The starting design was an antibody Fv modelled against a largely helical surface of Cmr5, a CRISPR type III-B/RAMP module-associated protein from a viral metagenome. Every structure and every change in binding described here was predicted by computation, and none was measured.

Target sequence: MSQLGAFCNQLIRFFEELQGSFPEEKGISMALEAIKAGKKSNPRLMLDIFYDNIYVKANDLIINRKDDEVRDLARVVLAQKYNEMMPALMIFDKYWPTMSQDSKDAIWKYLFVLCKLCENVRAEK

Starting design: VH: QVQLQQWGAGLLKPSETLSLTCAVYGGSFRNGFWSWIRQPPGKGLEWIGEISGYGNTDYNPSLKSRVTMSVDTSKNQFSLKVSSVTAADTAVYFCARGRLAGSGLDVWGKGTTVTVSS VL: QSVLTQPPSASGTPGQRVSISCSGSSSIIGITDVWWYQQLPGTAPKLLIFRNNKRPSGVPDRFSGSKSGTSASLAISGLRSEDEADYYCAAGEIINNMAVFGTGTKVTVL

A model of the two together, with the target as the first chain:
């Protein structure tokens, strides 16, 4: 399986975990279905959306688990035109202060892995 | 406390379809992930696959062509089917709550012994 | 195919420390987390360690986990007769979209 395929699979798994954890947030389920459709028809677009909205802005913050800085960044991105990463960023804005440390650690790990895969795909010639 | 109760046919002939069911008591079925694992006699554990309460599946690639998992949210149950069984499918089959490489498998059923006659 | 390799056996006397290794490729252990499971004879497995080094409620602190590079380790300090069991590591393999158990280690208390 290609690293682009691996990125899309990990993105889907991440949103599946969010869907289970925040069932009241229908935006997560809607984004998950859009990401699944994107994997099937245009997986590069899914990677580029993640790159533009998360990786470029937050990779260093994610590696260092800078809670407050990522929350501030999420608010900035959420004020812009809708993209499929917004439901994930909304978790940092709305839910982060009340989440358990185990849940936060899981989210940090998903974001770390996604950033590494994104970086690897972008580095391919 | 989440508890799992599993059942299914224990003796099969080659080429038949293995069918096992696991009922979930306590906790939230729809918000969880549910896994099947097997262990041949005297051997190690093998991850078969996982399914969410929403029906999202991931299967072990070596078994994927023969495996189907499903959920019945009205009964809080999830099921495993393995088609075209052979003696190599003889094992104890466990259901579990969670993802093997995610939350971990933190609640396990007691296991169902499945024997495929040669 | 992705493999997490463990020694087939380990042994110690009561009170000693036993360590079990779990090794895999950089694409498995290098960027993912590792889980550990204990299987007492004749029983279903039990989650012992999650996300490298965290213990679920009810797991004694004499069980500890660590990860470095492409290797993970489970340590049992103060070995007791009830620790005689099979131990399995587990991790995700991201490139092939799968999750795997290690080959398993039988711990014997002498």
């Amino acid at each position: 399986m290609s690293q682009l395929g691996a990125f899309c699979n990990q993105l889907i798994r991440f949103f599946e975990e969010l869907q289970g954890s925040f069932p009241e947030e229908k935006g997560i389920s809607m984004a998950l279905e859009a990401i699944k459709a994107g994997k099937k028809s245009n997986p590069r677009l899914m990677l580029d959306i993640f790159y533009d909205n998360i990786y470029v802005k937050a990779n260093d913050l994610i590696i260092n688990r800078k809670d407050d800085e990522v929350r501030d960044l999420a608010r900035v991105v959420l004020a812009q035109k809708y993209n499929e990463m917004m439901p994930a960023l909304m978790i940092f804005d709305k839910y982060w202060p009340t989440m358990s440390q185990d849940s936060k650690d899981a989210i940090w790990k998903y974001l770390f892995v996604l950033c590494k895969l994104c970086e690897n795909v972008r580095a391919e010639k | 406390q989440v508890q799992l109760q599993q059942w299914g046919a224990g003796l099969l002939k080659p080429s038949e379809t293995l069918s096992l069911t696991c009922a979930v008591y306590g906790g939230s079925f729809r918000n969880g992930f549910w896994s099947w694992i097997r262990q041949p006699p005297g051997k190690g554990l093998e991850w078969i696959g996982e399914i969410s309460g929403y029906g999202n599946t991931d299967y072990n690639p070596s078994l994927k062509s023969r495996v189907t998992m499903s959920v019945d949210t009205s009964k809080n149950q999830f099921s495993l089917k393995v088609s075209s069984v052979t003696a190599a499918d003889t094992a104890v089959y466990f259901c579990a709550r969670g993802r093997l490489a995610g939350s971990g498998l933190d609640v396990w059923g007691k296991g169902t012994t499945v024997t495929v006659s040669s | 195919q992705s493999v997490l390799t463990q020694p087939p056996s380990a042994s110690g006397t009561p009170g000693q420390r036993v360590s079990i290794s779990c090794s895999g490729s950089s694409s498995i252990i290098g960027i993912t987390d590792v889980w550990w499971y204990q299987q007492l004879p004749g029983t279903a497995p039990k989650l012992l360690i999650f996300r490298n080094n965290k213990r679920p409620s009810g797991v004694p602190d004499r069980f500890s986990g660590s990860k470095s590079g492409t290797s993970a380790s489970l340590a049992i300090s103060g070995l007791r007769s009830e620790d005689e069991a099979d131990y399995y590591c587990a991790a995700g393999e991201i490139i092939n979209n799968m999750a795997v158990f290690g080959t398993g280690t039988k711990v014997t208390v002498l």

Antibody residues are marked HC (heavy chain) or LC (light chain), and numbering runs sequentially along each chain. The HC loops covered the target from Arg13 to Pro23, a stretch that includes the acidic pair Glu16 and Glu17, and also reached Lys36. The LC lay against the target helix running from Asp102 to Leu117, with CDR-L3 extending to residues near the target's N-terminus. Each design was made from, and compared with, the best sequence up to that point, called the parent sequence.

The first design carried LC I28N in CDR-L1, where the isoleucine made no persistent contact with the target. Predicted affinity decreased sharply. The variant could not be placed on Cmr5 with confidence, and lost target contacts do not explain the result. The isoleucine may have supported the loop through hydrophobic packing that a polar asparagine could not supply.

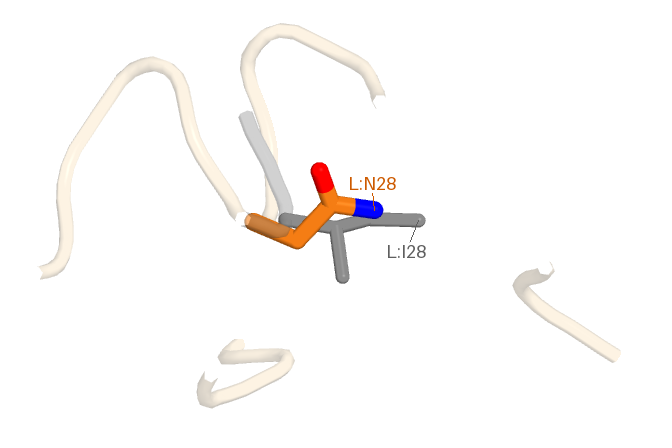
LC I28N, with the old side chain in gray and the new one in orange; target residues, blue in other close-ups, are too distant to be drawn. Only one of the repeated predictions is pictured each time, with dashes for its possible hydrogen bonds; the text goes by what most predictions agree on, which may be fewer bonds.

The next design, LC I28N/T32S, combined that replacement with one at LC Thr32, which only grazed target Lys109. Computed binding went down a long way, and no reliable binding mode emerged. Since I28N was already damaging alone, the pair showed only that the serine did not compensate for it.

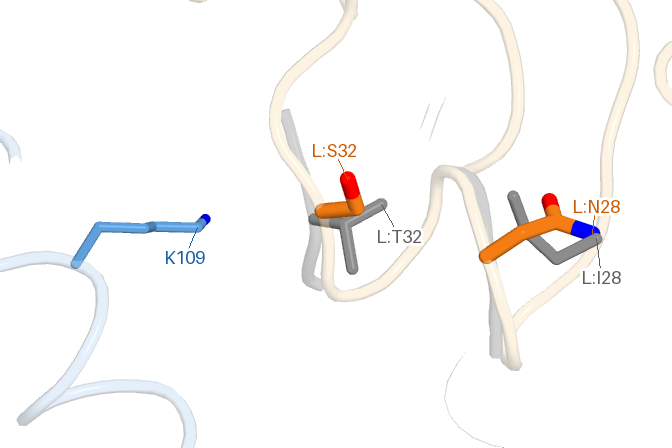
LC I28N/T32S superimposed on the parent's pose, with target Lys109.

LC T32S was then made by itself, removing a methyl group from the threonine beside target Lys109. This too caused a large decrease in predicted affinity and left the position of the antibody uncertain. So light a contact hardly accounts for the loss, although the branched threonine might have helped to shape CDR-L1 in this background.

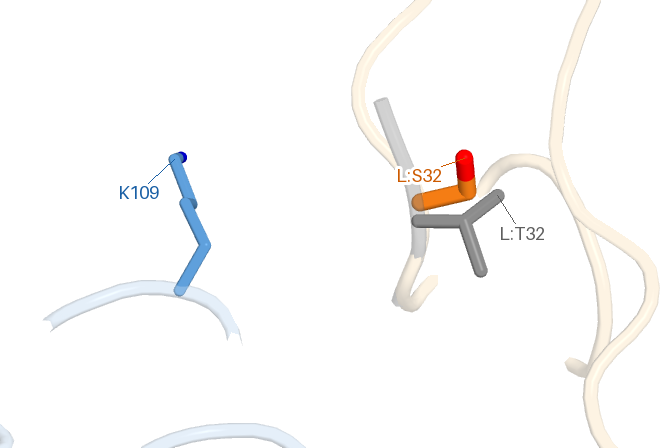
LC T32S beside target Lys109.

In CDR-L2, LC K54R replaced a lysine that formed salt bridges with target Asp102 and Asp105. Computed binding fell steeply, and the model gave no dependable contacts for the arginine. Because the positive charge was retained, the likely difficulty was geometry: the broad, flat guanidinium group may not fit where the compact amino group of lysine met both aspartates.

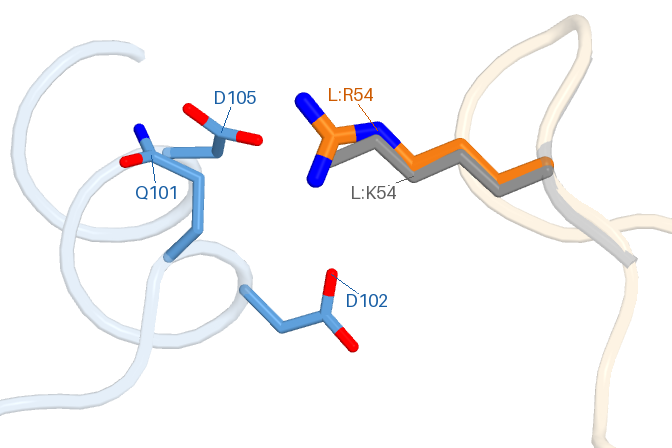
LC K54R laid over the parent's pose, with target Gln101, Asp102 and Asp105.

The design LC T32S/E93D joined the replacement beside target Lys109 to a shortening of LC Glu93, a CDR-L3 residue with no lasting target contact. Predicted affinity increased, and this design became the parent sequence. LC Ser32 still only brushed Lys109, and LC Asp93 made no steady contact either. The differences appeared at their neighbors: LC Ile31 now rested against target Val113, while LC Ile94 lost its contact with target Leu117. As T32S alone had been strongly unfavorable, E93D made the difference when the serine was present, perhaps by letting the two loops settle differently. E93D was not tested alone, so whether the serine contributed anything remained unknown.

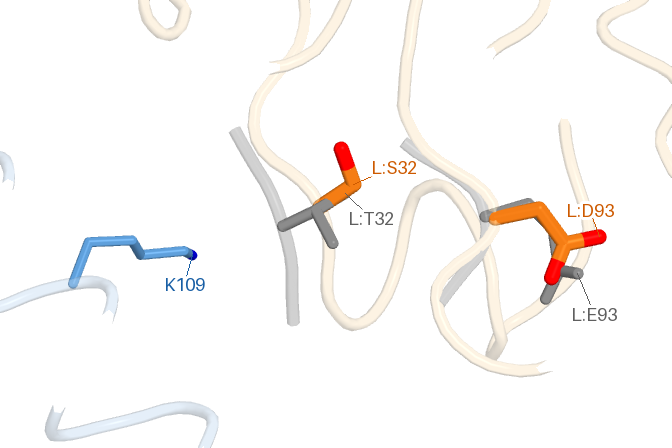
LC T32S/E93D, shown with target Lys109.

On the new parent sequence, LC D33Q/I95L altered the same two loops. LC Asp33 had lain against target Lys109 and formed a salt bridge with it, whereas LC Ile95 made only glancing contact with target Met1, Gln3, Ala6 and Leu117. The result was a large drop in computed binding, with no well-defined complex. Neutral glutamine cannot preserve a salt bridge, which offers a plausible cause, but its effect could not be separated from that of the leucine.

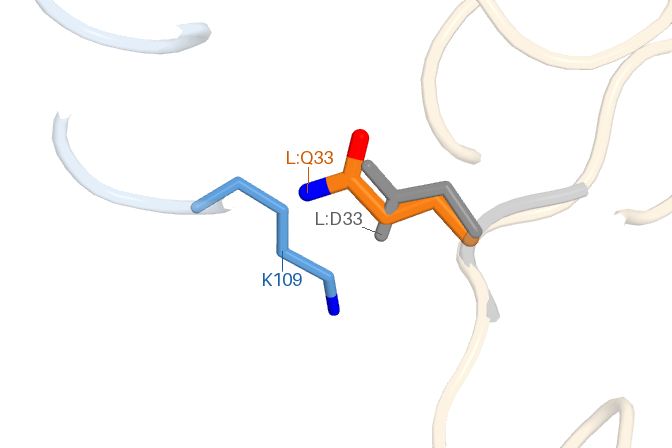
LC D33Q superimposed on the parent's pose, with target Lys109.

HC E50R reversed the charge of a CDR-H2 glutamate that was paired with target Arg13. Predicted affinity decreased greatly, and the antibody had no convincing placement. The replacement probably exchanged an attraction for a repulsion, putting a larger, positive side chain near an arginine that already had HC Arg99 close by.

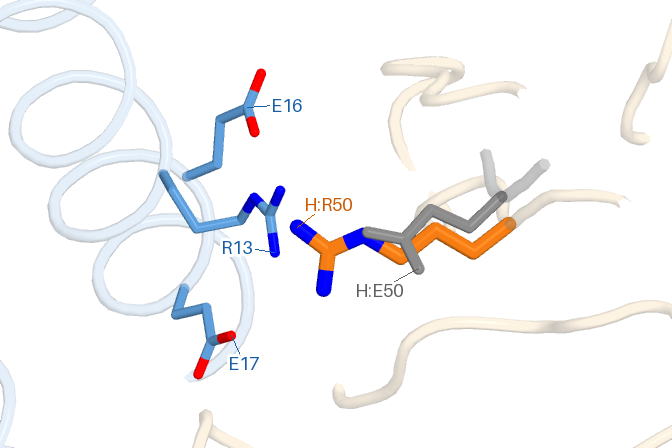
HC E50R with target Arg13, Glu16 and Glu17.

Further along CDR-H2, HC Y54K substituted lysine for a tyrosine that leaned on target Gln19. Computed binding went down markedly. No trustworthy contacts could be assigned to the lysine, but a flexible, charged chain would be expected to stand in poorly for the broad surface that a tyrosine ring offers a glutamine.

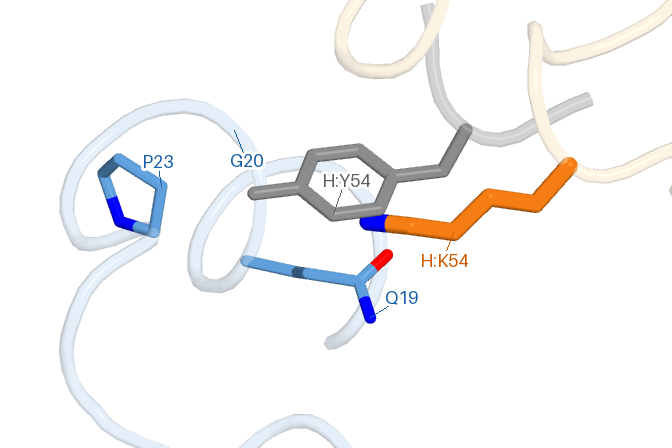
HC Y54K with target Gln19, Gly20 and Pro23.

In CDR-H1, HC F33N replaced a phenylalanine that lay against target Glu16 and Glu17. A large decrease in predicted affinity followed, and the arrangement of the complex became uncertain. Although glutamates end in a charge, their methylene groups provide a nonpolar surface for a ring to cover. The smaller, polar asparagine presumably could not cover it as well.

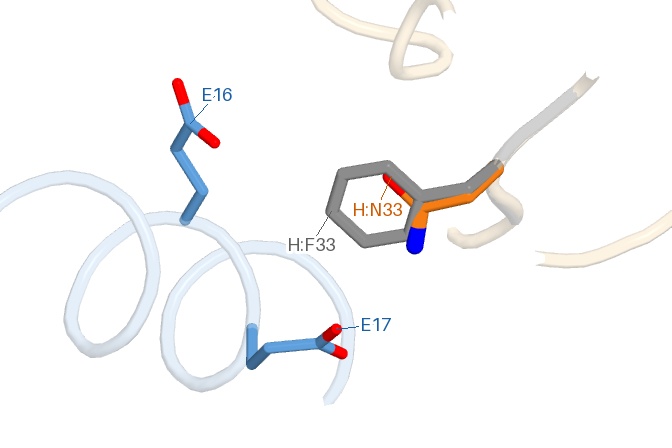
HC F33N laid over the parent's pose, with target Glu16 and Glu17.

The design HC R99Y/LC I95L changed the third loop of each chain. HC Arg99 had formed salt bridges with target Glu16 and Glu17 and lay alongside target Arg13 despite their like charges; LC Ile95 had skimmed the target's N-terminal residues and Leu117. Computed binding dropped far below that of the parent sequence, and no clear binding mode was found. Loss of the salt bridges seemed the likelier cause. However, I95L had now appeared in two unfavorable pairs without being tested alone, and it could have contributed to both.

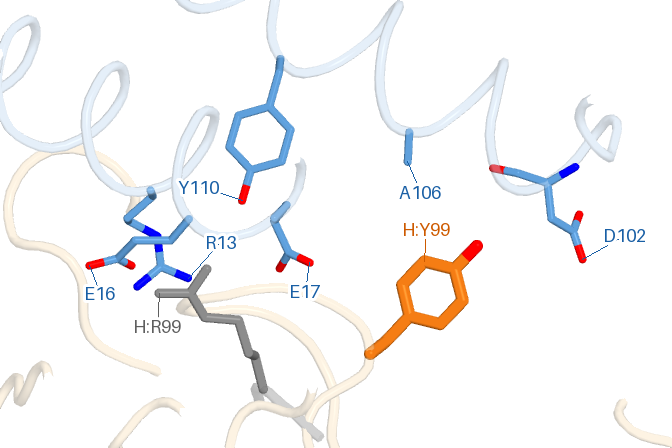
HC R99Y superimposed on the parent's pose, with target Arg13, Glu16, Glu17, Asp102, Ala106 and Tyr110.

HC N56F/R99K put lysine in place of the arginine bridging target Glu16 and Glu17. It also replaced HC Asn56 in CDR-H2, which touched Glu16 and hydrogen-bonded to target Gln19 and Lys36. Predicted affinity was much lower, and the new contacts could not be established. A phenylalanine side chain cannot make those hydrogen bonds, and lysine may span two carboxylates less well than arginine. Either replacement, or both, could have been responsible.

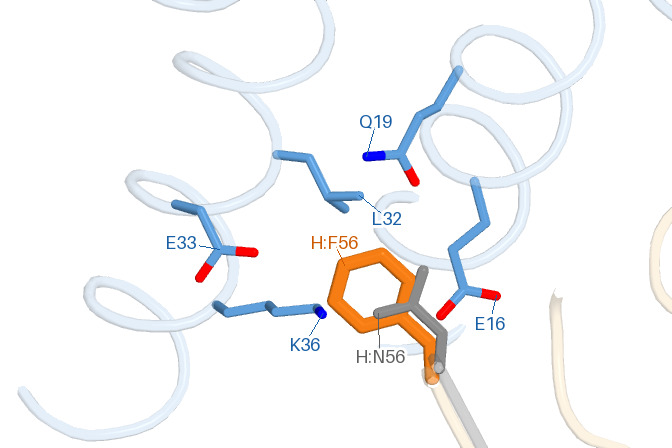
HC N56F laid over the parent's pose, with target Glu16, Gln19, Leu32, Glu33 and Lys36.

Two histidines were introduced in HC F33H/LC I94H. In the parent sequence, HC Phe33 covered target Glu16 and Glu17, and LC Ile94 sat against target Gln10 and Val113. Computed binding went down steeply, leaving no reliable model of the complex. Both replacements put a polar ring where a hydrophobic side chain had been packed. The result agreed with that of HC F33N, but the loss could not be apportioned between the two sites.

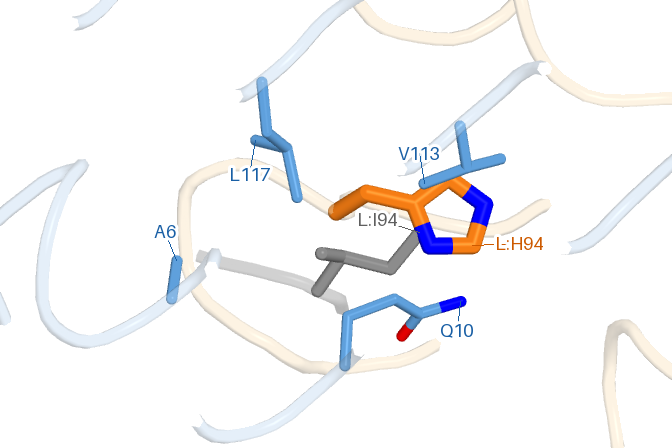
LC I94H with target Ala6, Gln10, Val113 and Leu117.

HC Y54H exchanged the tyrosine against target Gln19 for a smaller aromatic residue. Predicted affinity again decreased by a wide margin, and the antibody's orientation was poorly defined. Taken with HC Y54K, this suggested that the site depended on the size or hydrophobic surface of tyrosine, which neither an imidazole ring nor a long charged chain reproduced.

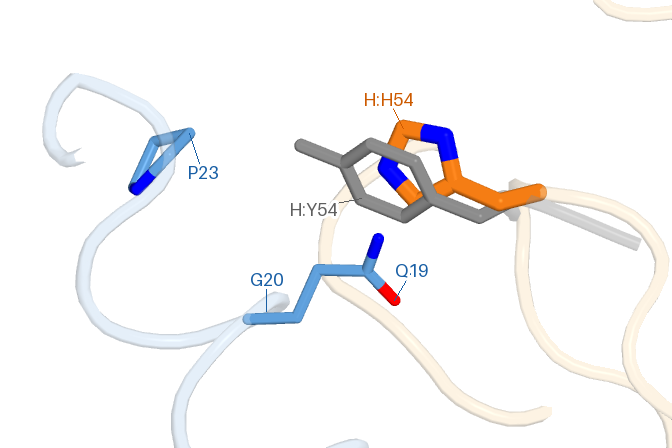
HC Y54H superimposed on the parent's pose, with target Gln19, Gly20 and Pro23.

HC N31S shortened a CDR-H1 asparagine that contacted target Gly20 and Pro23, where a helix gives way to a loop. Computed binding went up, and the replacement was carried into the parent sequence. HC Ser31 kept the contact with Gly20 but no longer rested on Pro23. No new contact at this position explained the gain. A smaller side chain may simply have fitted more easily against the end of the helix.

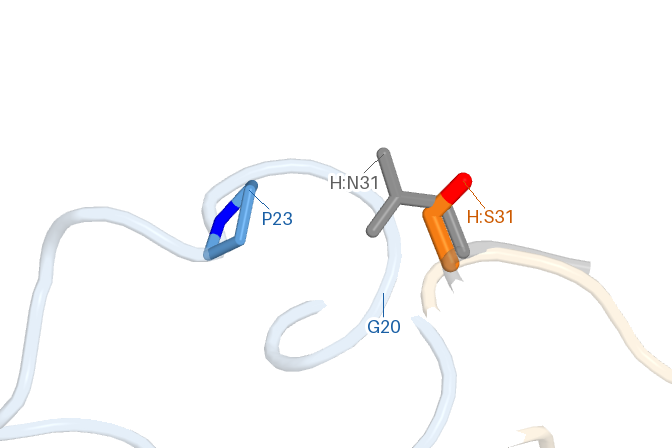
HC N31S with target Gly20 and Pro23.

HC R99S was made in this background, where the CDR-H3 arginine bridged target Glu16 and Glu17, lay against target Arg13 and hydrogen-bonded to its backbone. The decrease in predicted affinity was large, and the variant could not be positioned reliably. Serine is uncharged and probably too short to reach these partners. Unlike the paired designs containing tyrosine or lysine here, this single replacement tied the loss directly to HC position 99.

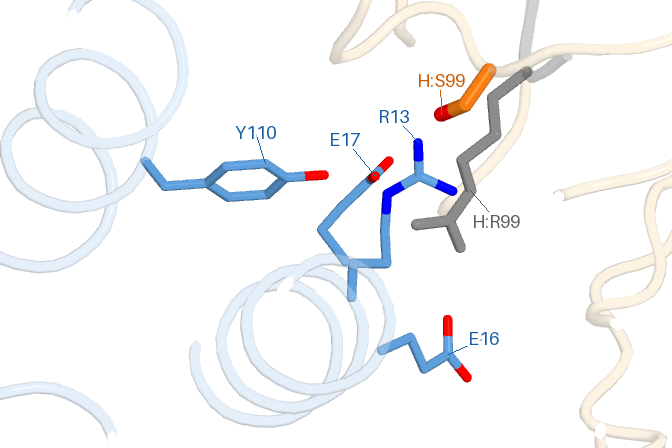
HC R99S laid over the parent's pose, with target Arg13, Glu16, Glu17 and Tyr110.

The highest-ranked design of the series therefore carried HC N31S and LC T32S/E93D. Its predicted affinity was far above that of the starting design, and its interface was modelled with confidence.

Final design: VH: QVQLQQWGAGLLKPSETLSLTCAVYGGSFRSGFWSWIRQPPGKGLEWIGEISGYGNTDYNPSLKSRVTMSVDTSKNQFSLKVSSVTAADTAVYFCARGRLAGSGLDVWGKGTTVTVSS VL: QSVLTQPPSASGTPGQRVSISCSGSSSIIGISDVWWYQQLPGTAPKLLIFRNNKRPSGVPDRFSGSKSGTSASLAISGLRSEDEADYYCAAGDIINNMAVFGTGTKVTVL

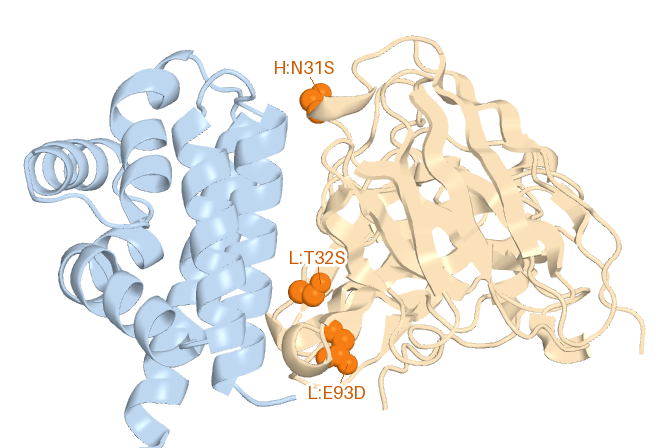
The whole final complex, with Cmr5 in pale blue, the antibody in pale orange and the side chains that differ from the start as orange spheres.

Against this face of Cmr5, the predictions favored a binder that matched the target's charges closely. On the HC, this meant acidic Glu50 and Asp58 facing target Arg13, and Arg99 spanning target Glu16 and Glu17. On the LC, it meant Asp33 facing target Lys109, and Lys54 meeting target Asp102 and Asp105. Large aromatic rings accompanied the charges, with HC Phe33 over the two glutamates and HC Tyr54 against target Gln19. HC Asn56 supplied hydrogen bonds to target Gln19 and Lys36, and LC Ile31 and Ile94 gave hydrophobic cover to target Val113. The evidence was firmest for HC Phe33, Glu50, Tyr54 and Arg99 and for LC Lys54, each of which was replaced alone; the other assignments rested on paired replacements or modelled contacts.

The predictions disfavored reversing or removing paired charges, exchanging the rings for smaller or more polar side chains, and even substituting arginine for lysine at LC position 54. They also favored keeping the hydrophobic LC Ile28, although it made no steady contact with the target. The gains in computed binding came with slightly smaller side chains at the margins of the interface: serine at HC position 31, and serine at LC position 32 only when accompanied by aspartate at LC position 93.